# An antibody Fv against a Rhodococcus DUF3263 protein

The surface this antibody covers is largely helical, with charged side chains lying beside leucines and aromatic rings. It belongs to a DUF3263 domain-containing protein from Rhodococcus. Every structure and effect described here is a prediction, with no binding measurement behind it.

Target: MDSYEEALLDFALRWSGYGGGEDFIFTEFGIPPTTFYQRVLDLVEKRFATLLDTPTREHLRRHCVAKLDCPPMMA

Starting Fv: VH: EVQLVESGGGLVQPGRSLKLSCLASGSSLSIYWMKWIRQAPGKGLEWVASISRAGGYTYYADTVKGRFTISRDNARNTLYLQMTSLRSEDTALYYCAADSPWSPYNSLSFWGPGTVVTVSS VL: EIVLTQSPTTMAASPGEKVTLNCLASSSVKYMTWYQQKSGASPKLWIYGTSNLASGVPNRFSGSGSGTSYSLAISSMEAEDVATYYCLHDSSRTPSTFGAGTKLELK

This is the structural model for those sequences.
Amino acid sequence: MDSYEEALLDFALRWSGYGGGEDFIFTEFGIPPTTFYQRVLDLVEKRFATLLDTPTREHLRRHCVAKLDCPPMMA
Amino acid sequence: EVQLVESGGGLVQPGRSLKLSCLASGSSLSIYWMKWIRQAPGKGLEWVASISRAGGYTYYADTVKGRFTISRDNARNTLYLQMTSLRSEDTALYYCAADSPWSPYNSLSFWGPGTVVTVSS
Amino acid sequence: EIVLTQSPTTMAASPGEKVTLNCLASSSVKYMTWYQQKSGASPKLWIYGTSNLASGVPNRFSGSGSGTSYSLAISSMEAEDVATYYCLHDSSRTPSTFGAGTKLELK
Repeated sequence: MDSYEEALLDFALRWSGYGGGEDFIFTEFGIPPTTFYQRVLDLVEKRFATLLDTPTREHLRRHCVAKLDCPPMMA
Repeated sequence: EVQLVESGGGLVQPGRSLKLSCLASGSSLSIYWMKWIRQAPGKGLEWVASISRAGGYTYYADTVKGRFTISRDNARNTLYLQMTSLRSEDTALYYCAADSPWSPYNSLSFWGPGTVVTVSS
Repeated sequence: EIVLTQSPTTMAASPGEKVTLNCLASSSVKYMTWYQQKSGASPKLWIYGTSNLASGVPNRFSGSGSGTSYSLAISSMEAEDVATYYCLHDSSRTPSTFGAGTKLELK
């Protein structure tokens, strides 16, 4: 896992219980919220991702899927 | 819920090296940003270094930059601080501390008891 | 670099008194974190995100502030509140900064 991927997961973990933090995604990463959630979803679906236990990966997966189904507006 | 125990402190002469360890138990170290914080005798808390969950980001106080290296071995549940070119002003109690993993508000929720480093001729 | 100035340096309060400890940042920050340290012990997380009490912290404690000015208050001083209190400016991707601390004593 490279440092960019680590930063994506860190942000998602910290914000998932607080509404997702989409108002800050562009400021932090320079990408739209939909791109952010797609990238996090791709990361949590890698079976060799060792940072997260299974319940946490599933929580983030559902969080990202929900955000992609109702895309937030870019701030 | 994570318990932290530091080790590796001791008495060393100026210019020498020392490596501190911080062993985590009760939870995987890999979910935490980790910091080293030090406290000189009778003084306040001073941040020394920080490391991200997987080690991709490291940050250092200006007073230690170039001399100290923070690292982690998540497979061994251990955090390290390699200290070189030690000076008398590095004399302190060294704590490792774990940042909350699930909040956008950074907060050092778990601390070890510290390990004493004394740099004296 | 952000500098945190804590005031007063030392404060004494009688049981039942209201206590207010201040932390002034040299430039605007988004939130403040507070730690309690009793003599001979490791620091403990006390208040995070400006106003959230850490687990086990009595409800007589509160935190407030915004921008550059933050405070920790005790509505009614108790003997067990004798400690040094530190404010911390921390964000994951920047250097962390502690204030010098306020020592709270029982009068």

Numbering runs sequentially along each chain and follows no antibody scheme. At the start, CDR-H2 gathers around target E6, VH W33 and R53 meet target D10, and CDR-H3 covers target L13, R14, W15 and Y18. Each variant is made from the working design, the best so far, and compared with it.

## VH G55R

VH G55, in CDR-H2, only grazes target E6. Arginine here is strongly disfavored by the calculation and is dropped. No reliable binding geometry emerges, so it is only an inference that the turn accommodates a long cationic side chain poorly.

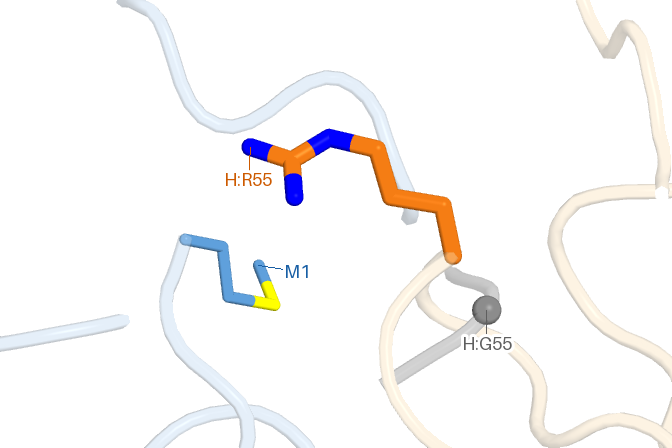
VH G55R is laid onto the earlier pose near target M1, with the old side chain gray, the new one orange and the target blue. These views use one predicted model apiece and draw its polar contacts as dashes; the text counts only contacts that most of the models share.

## VH I31M and W102L

VH I31 in CDR-H1 brushes target L51, while VH W102 in CDR-H3 rests on target L13 and T56. The pair is predicted to bind better and becomes the working design.

VH L102 keeps the contact with target L13, and VH M31 reaches target L52 and T56. Elsewhere, VH S30 settles against target L51 and VH Y105 against target Y18. Flexible methionine may fill space the tryptophan vacates, although neither substitution is tested alone.

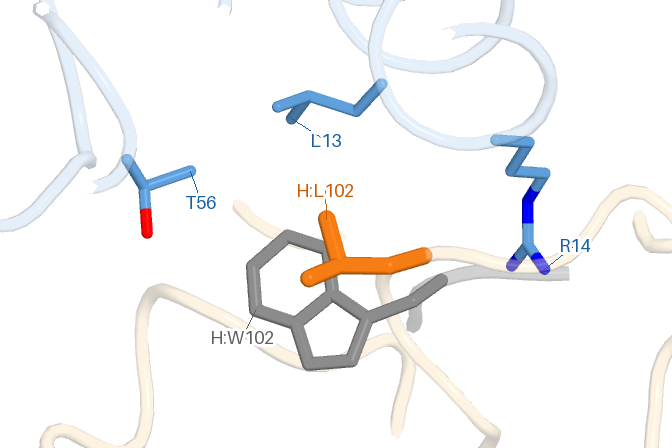
VH W102L is shown with target L13, R14 and T56.

## VH R53Y and G56W

Both CDR-H2 residues hydrogen-bond to target E6 through their backbones, and VH R53 also forms a salt bridge with target D10 and leans on L13. Predicted binding is far worse, and the pair is discarded. The complex cannot be modelled reliably; lost charge pairing or crowding near target E6 could be responsible.

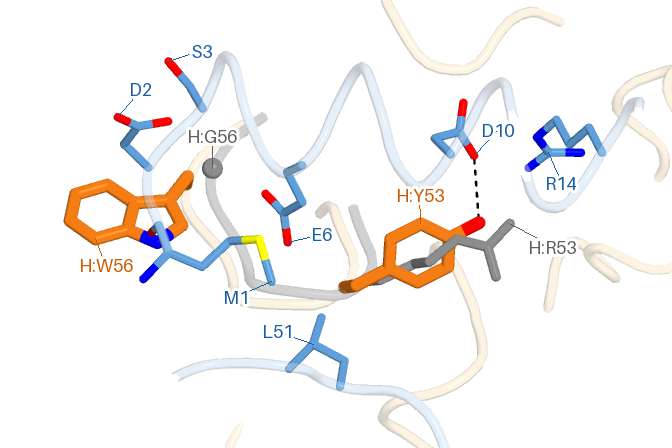
VH R53Y and G56W appear with target residues including E6, D10 and R14.

## VH N106Q

VH N106 in CDR-H3 makes marginal contact with target R14. Glutamine is computed to be highly unfavorable, so asparagine stays. The variant has no dependable pose, and the old contact does not explain why an extra methylene costs so much.

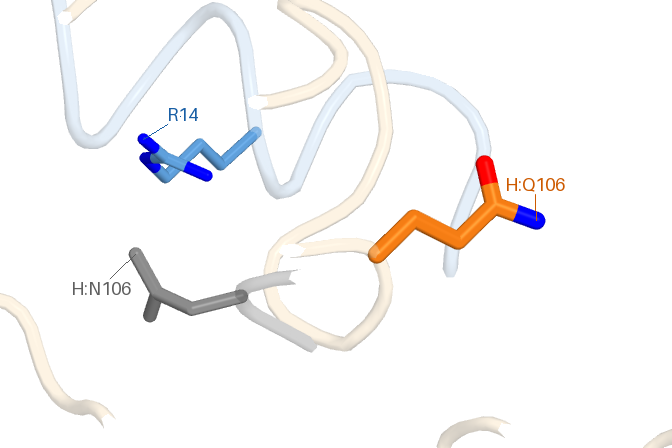
VH N106Q is overlaid on the earlier pose beside target R14.

## VH L102Y and S103D

VH L102 lies against target L13; VH S103 touches target Y18 and bonds to R14 through its own backbone. The calculation strongly disfavors the pair, which is set aside without a convincing pose. The ring may fit poorly, or aspartate may be costly to desolvate beside target Y18.

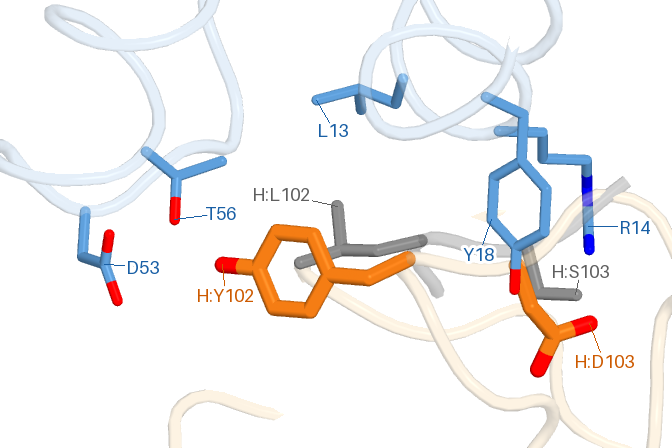
VH L102Y and S103D are laid onto the earlier pose among target L13, R14, Y18, D53 and T56.

## VH A54S and L102T

VH A54 contacts target E6 and L51, its backbone bonding to E6, and VH L102 covers target L13. This variant is predicted to bind much worse and is abandoned. Its placement is uncertain, but both substitutions put hydroxyls at nonpolar contacts, a plausible penalty.

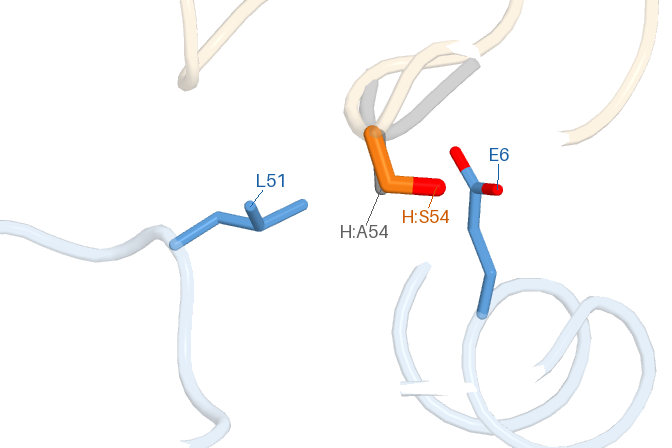
VH A54S is superimposed on the earlier pose with target E6 and L51.

## VL R93Y

VL R93 in CDR-L3, paired with target E28 at the start, only skims target A7 in the working design. Tyrosine is favored by the calculation and is carried forward.

VL Y93 hydrogen-bonds to target D10, while VH Y105 loses its contact with target Y18. The benefit probably comes from a rigid ring presenting a donor to a carboxylate that VH already holds.

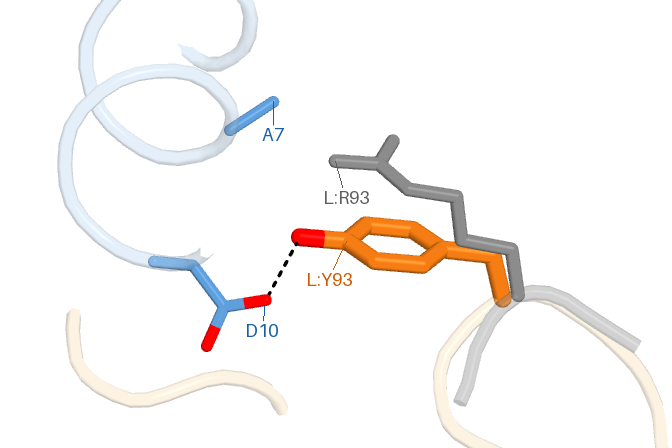
VL R93Y is shown with target A7 and D10.

## VH R53F and VL S92P

VH R53 engages target E6, D10 and L13, and VL S92 hydrogen-bonds to target R14. Together the substitutions are computed to be very unfavorable, and neither is kept.

The Fv shifts, and VH S30 leaves target L51. VH F53 keeps the backbone bond and touches target M1, E6, L9, D10 and L51, while VL P92 merely grazes D10. Broader packing apparently cannot repay the lost salt bridge and hydrogen bond.

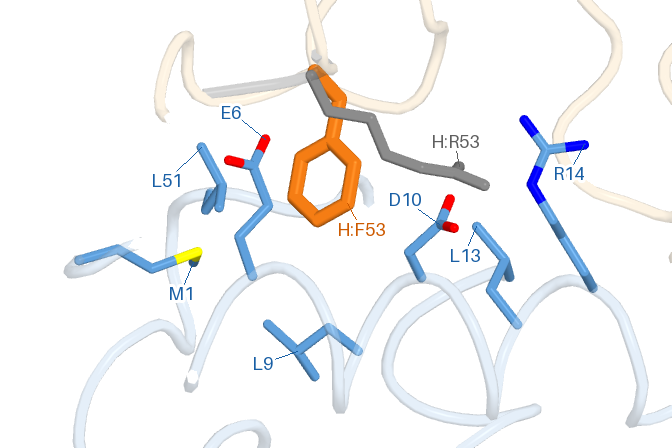
VH R53F appears among target M1, E6, L9, D10, L13, R14 and L51.

## VH R53T and VL Y93K

Both original residues hold target D10, VH R53 by a salt bridge and VL Y93 by a hydrogen bond. Predicted binding falls sharply, leaving the working design unchanged. No trustworthy pose results, perhaps because lysine on VL cannot make up for the disrupted network around that carboxylate.

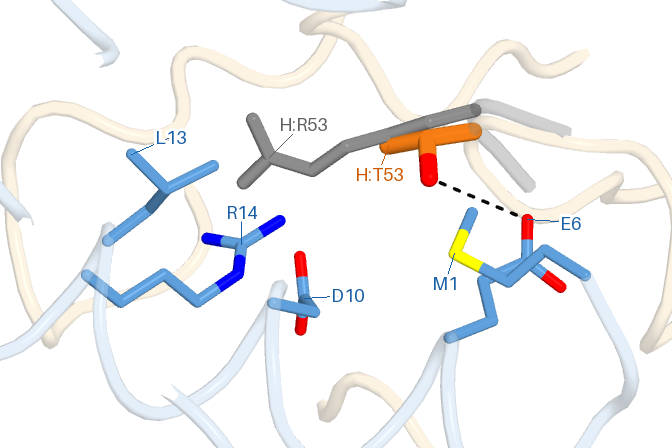
VH R53T is drawn with target M1, E6, D10, L13 and R14.

## VH S30F and G56S

VH S30 in CDR-H1 touches target L51 and bonds to its backbone; VH G56 offers its own backbone to target E6. The calculation favors this variant, and both substitutions join the working design.

VH F30 trades the hydrogen bond for a seat among target M1, L9, L51 and L52. VH S56 keeps the backbone bond, adds a side-chain bond to target E6 and contacts S3, although VH Y57 loses target A7. Nonpolar burial and fuller bonding of the carboxylate may both help, in unknown shares.

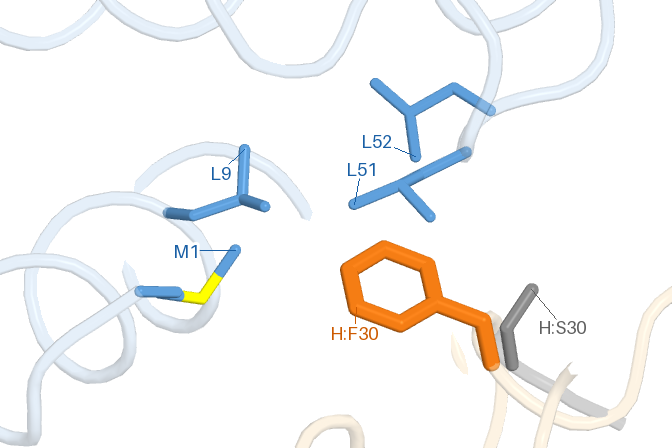
VH S30F is shown with target M1, L9, L51 and L52.

## VH F30Y and W33I

VH F30 occupies that hydrophobic patch, and VH W33, also in CDR-H1, hydrogen-bonds to target D10. The variant is predicted to bind far worse and is rejected.

VH Y30 retains only target L51, VH I33 cannot supply the indole's bond, and VH L102 leaves target L13. New contacts, from VH A54 to target M1, VL S92 to target D10 and VL Y93 to target A7, do not compensate. Either a hydroxyl in the oily patch or the missing donor could be the main cost.

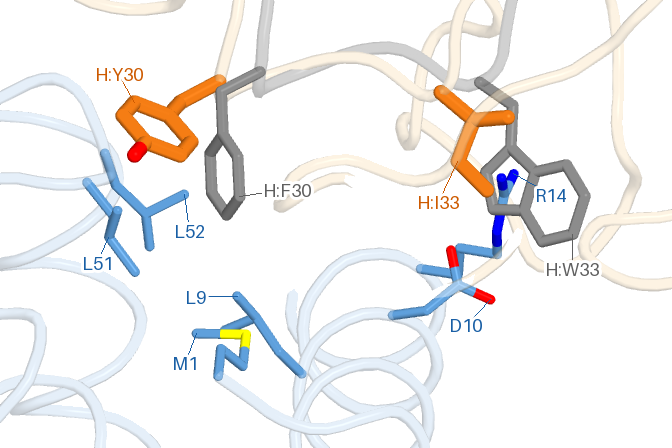
VH F30Y and W33I appear with target M1, L9, D10, R14, L51 and L52.

## VH G55H

VH G55 still sits at the fringe of target E6. With histidine, predicted binding is essentially unchanged, and glycine is retained. The ring makes equally faint contact. The position can therefore accept a side chain, and arginine's penalty may reflect its charge, its length or the earlier background.

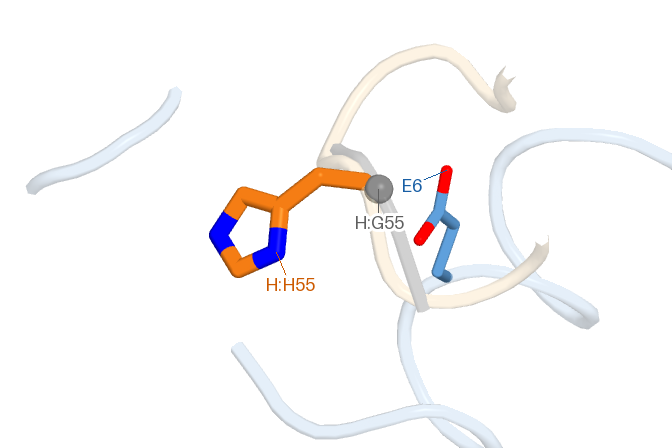
VH G55H is drawn beside target E6.

## VH P101Y and S103R

In CDR-H3, VH P101 lightly touches target L13 and R14, while VH S103 engages target R14 and Y18. The combination is strongly disfavored by the calculation and goes no further.

VH R103 preserves serine's contacts, and VH Y101 only brushes the surface. VH A54 gains target M1, but VH L102 loses target L13. Removing proline may loosen the loop, or the new arginine may repel target R14.

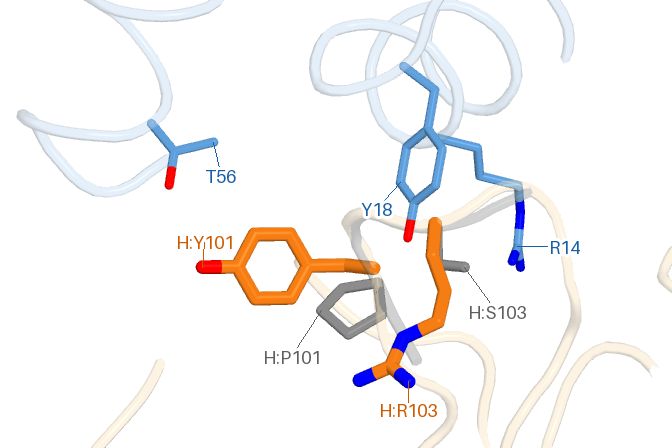
VH P101Y and S103R are shown with target R14, Y18 and T56.

## VH R53Q

VH R53 pairs with target D10 and rests on L13, but lies near the like charge of target R14. Glutamine is computed to be highly unfavorable, so arginine remains.

VH Q53 still hydrogen-bonds to target E6 and D10, and VH P101 and P104 gain contacts with target R14. However, the salt bridge is gone, and neither VH Q53 nor L102 covers target L13. This single substitution suggests that arginine's charge and reach outweigh the nearby repulsion.

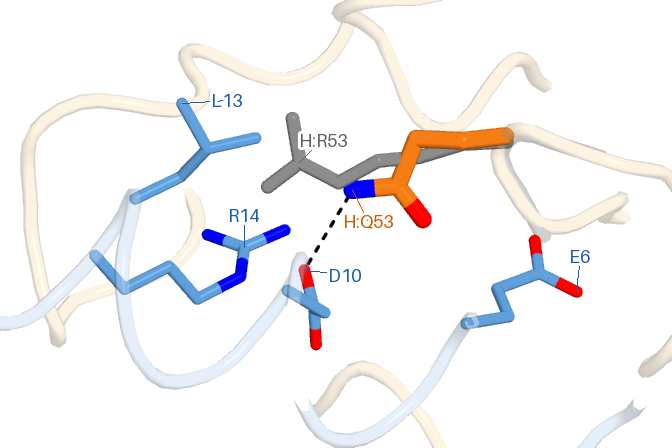
VH R53Q appears with target E6, D10, L13 and R14.

## VH S28G

VH S28 in CDR-H1 has only a glancing contact with target L51. The calculation is about indifferent to glycine, and serine stays. Glycine makes no persistent contact, suggesting that this position contributes little.

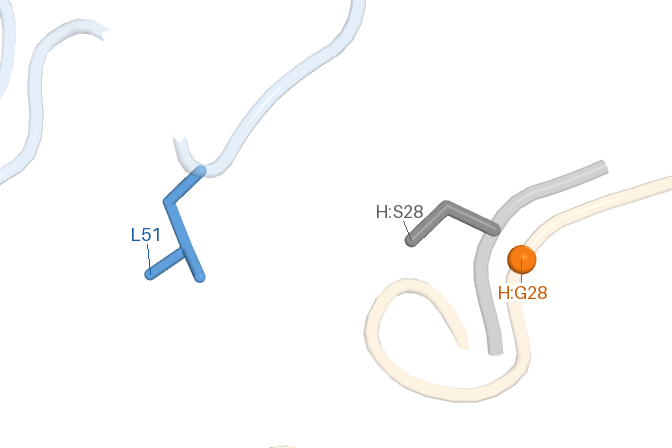
VH S28G is shown near target L51.

## VH R53K and L102T

VH R53 and L102 both lie against target L13, with the arginine also holding target E6 and D10. Much worse binding is predicted, and the pair is not adopted.

VH K53 keeps the salt bridge, the backbone bond and the contact with target L13. VH T102 only skims the target, and VH S103 loses target Y18. Weaker CDR-H3 packing is a plausible cause, consistent with the earlier threonine variant, but lysine may share the cost.

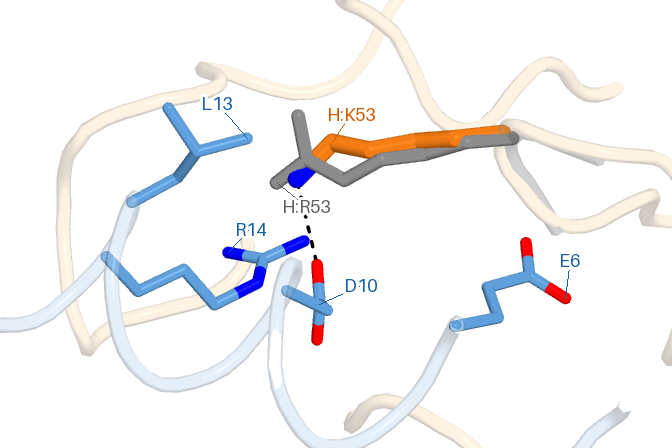
VH R53K is drawn with target E6, D10, L13 and R14.

## The resulting design

The best design combines VH S30F, I31M, G56S and W102L with VL R93Y. It is predicted to bind far better than the starting Fv, with a confidently modelled interface.

Final Fv: VH: EVQLVESGGGLVQPGRSLKLSCLASGSSLFMYWMKWIRQAPGKGLEWVASISRAGSYTYYADTVKGRFTISRDNARNTLYLQMTSLRSEDTALYYCAADSPLSPYNSLSFWGPGTVVTVSS VL: EIVLTQSPTTMAASPGEKVTLNCLASSSVKYMTWYQQKSGASPKLWIYGTSNLASGVPNRFSGSGSGTSYSLAISSMEAEDVATYYCLHDSSYTPSTFGAGTKLELK

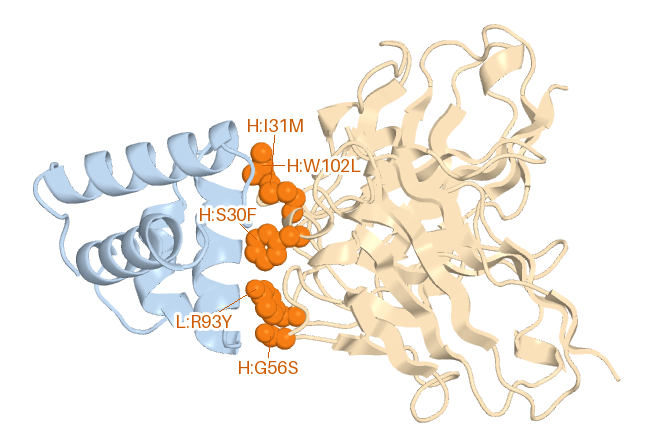
The whole final complex shows the target in pale blue, the Fv in pale orange and the substituted side chains as orange spheres.

## What this target wants

The predictions favor surrounding the target's acidic residues with hydrogen-bond donors. Target E6 takes the CDR-H2 backbone and the small hydroxyl side chains of VH S52 and S56, while target D10 takes VH W33, VH R53 and VL Y93. Target R14 is met by the carboxylate of VH D99, the CDR-H3 backbone and VL S92.

Around this polar center they favor nonpolar cover: phenylalanine at VH 30 for target M1, L9, L51 and L52, leucine at VH 102 for target L13, and proline at VH 104 for target W15 and Y18.

The clearest substitutions to avoid are VH R53Q, G55R and N106Q, each computed to be very unfavorable alone. Every other replacement of VH R53, and every variant that pulls VH 102 off target L13, is also disfavored, though paired substitutions leave the individual causes open. VH S28G and G55H are tolerated without predicted gain.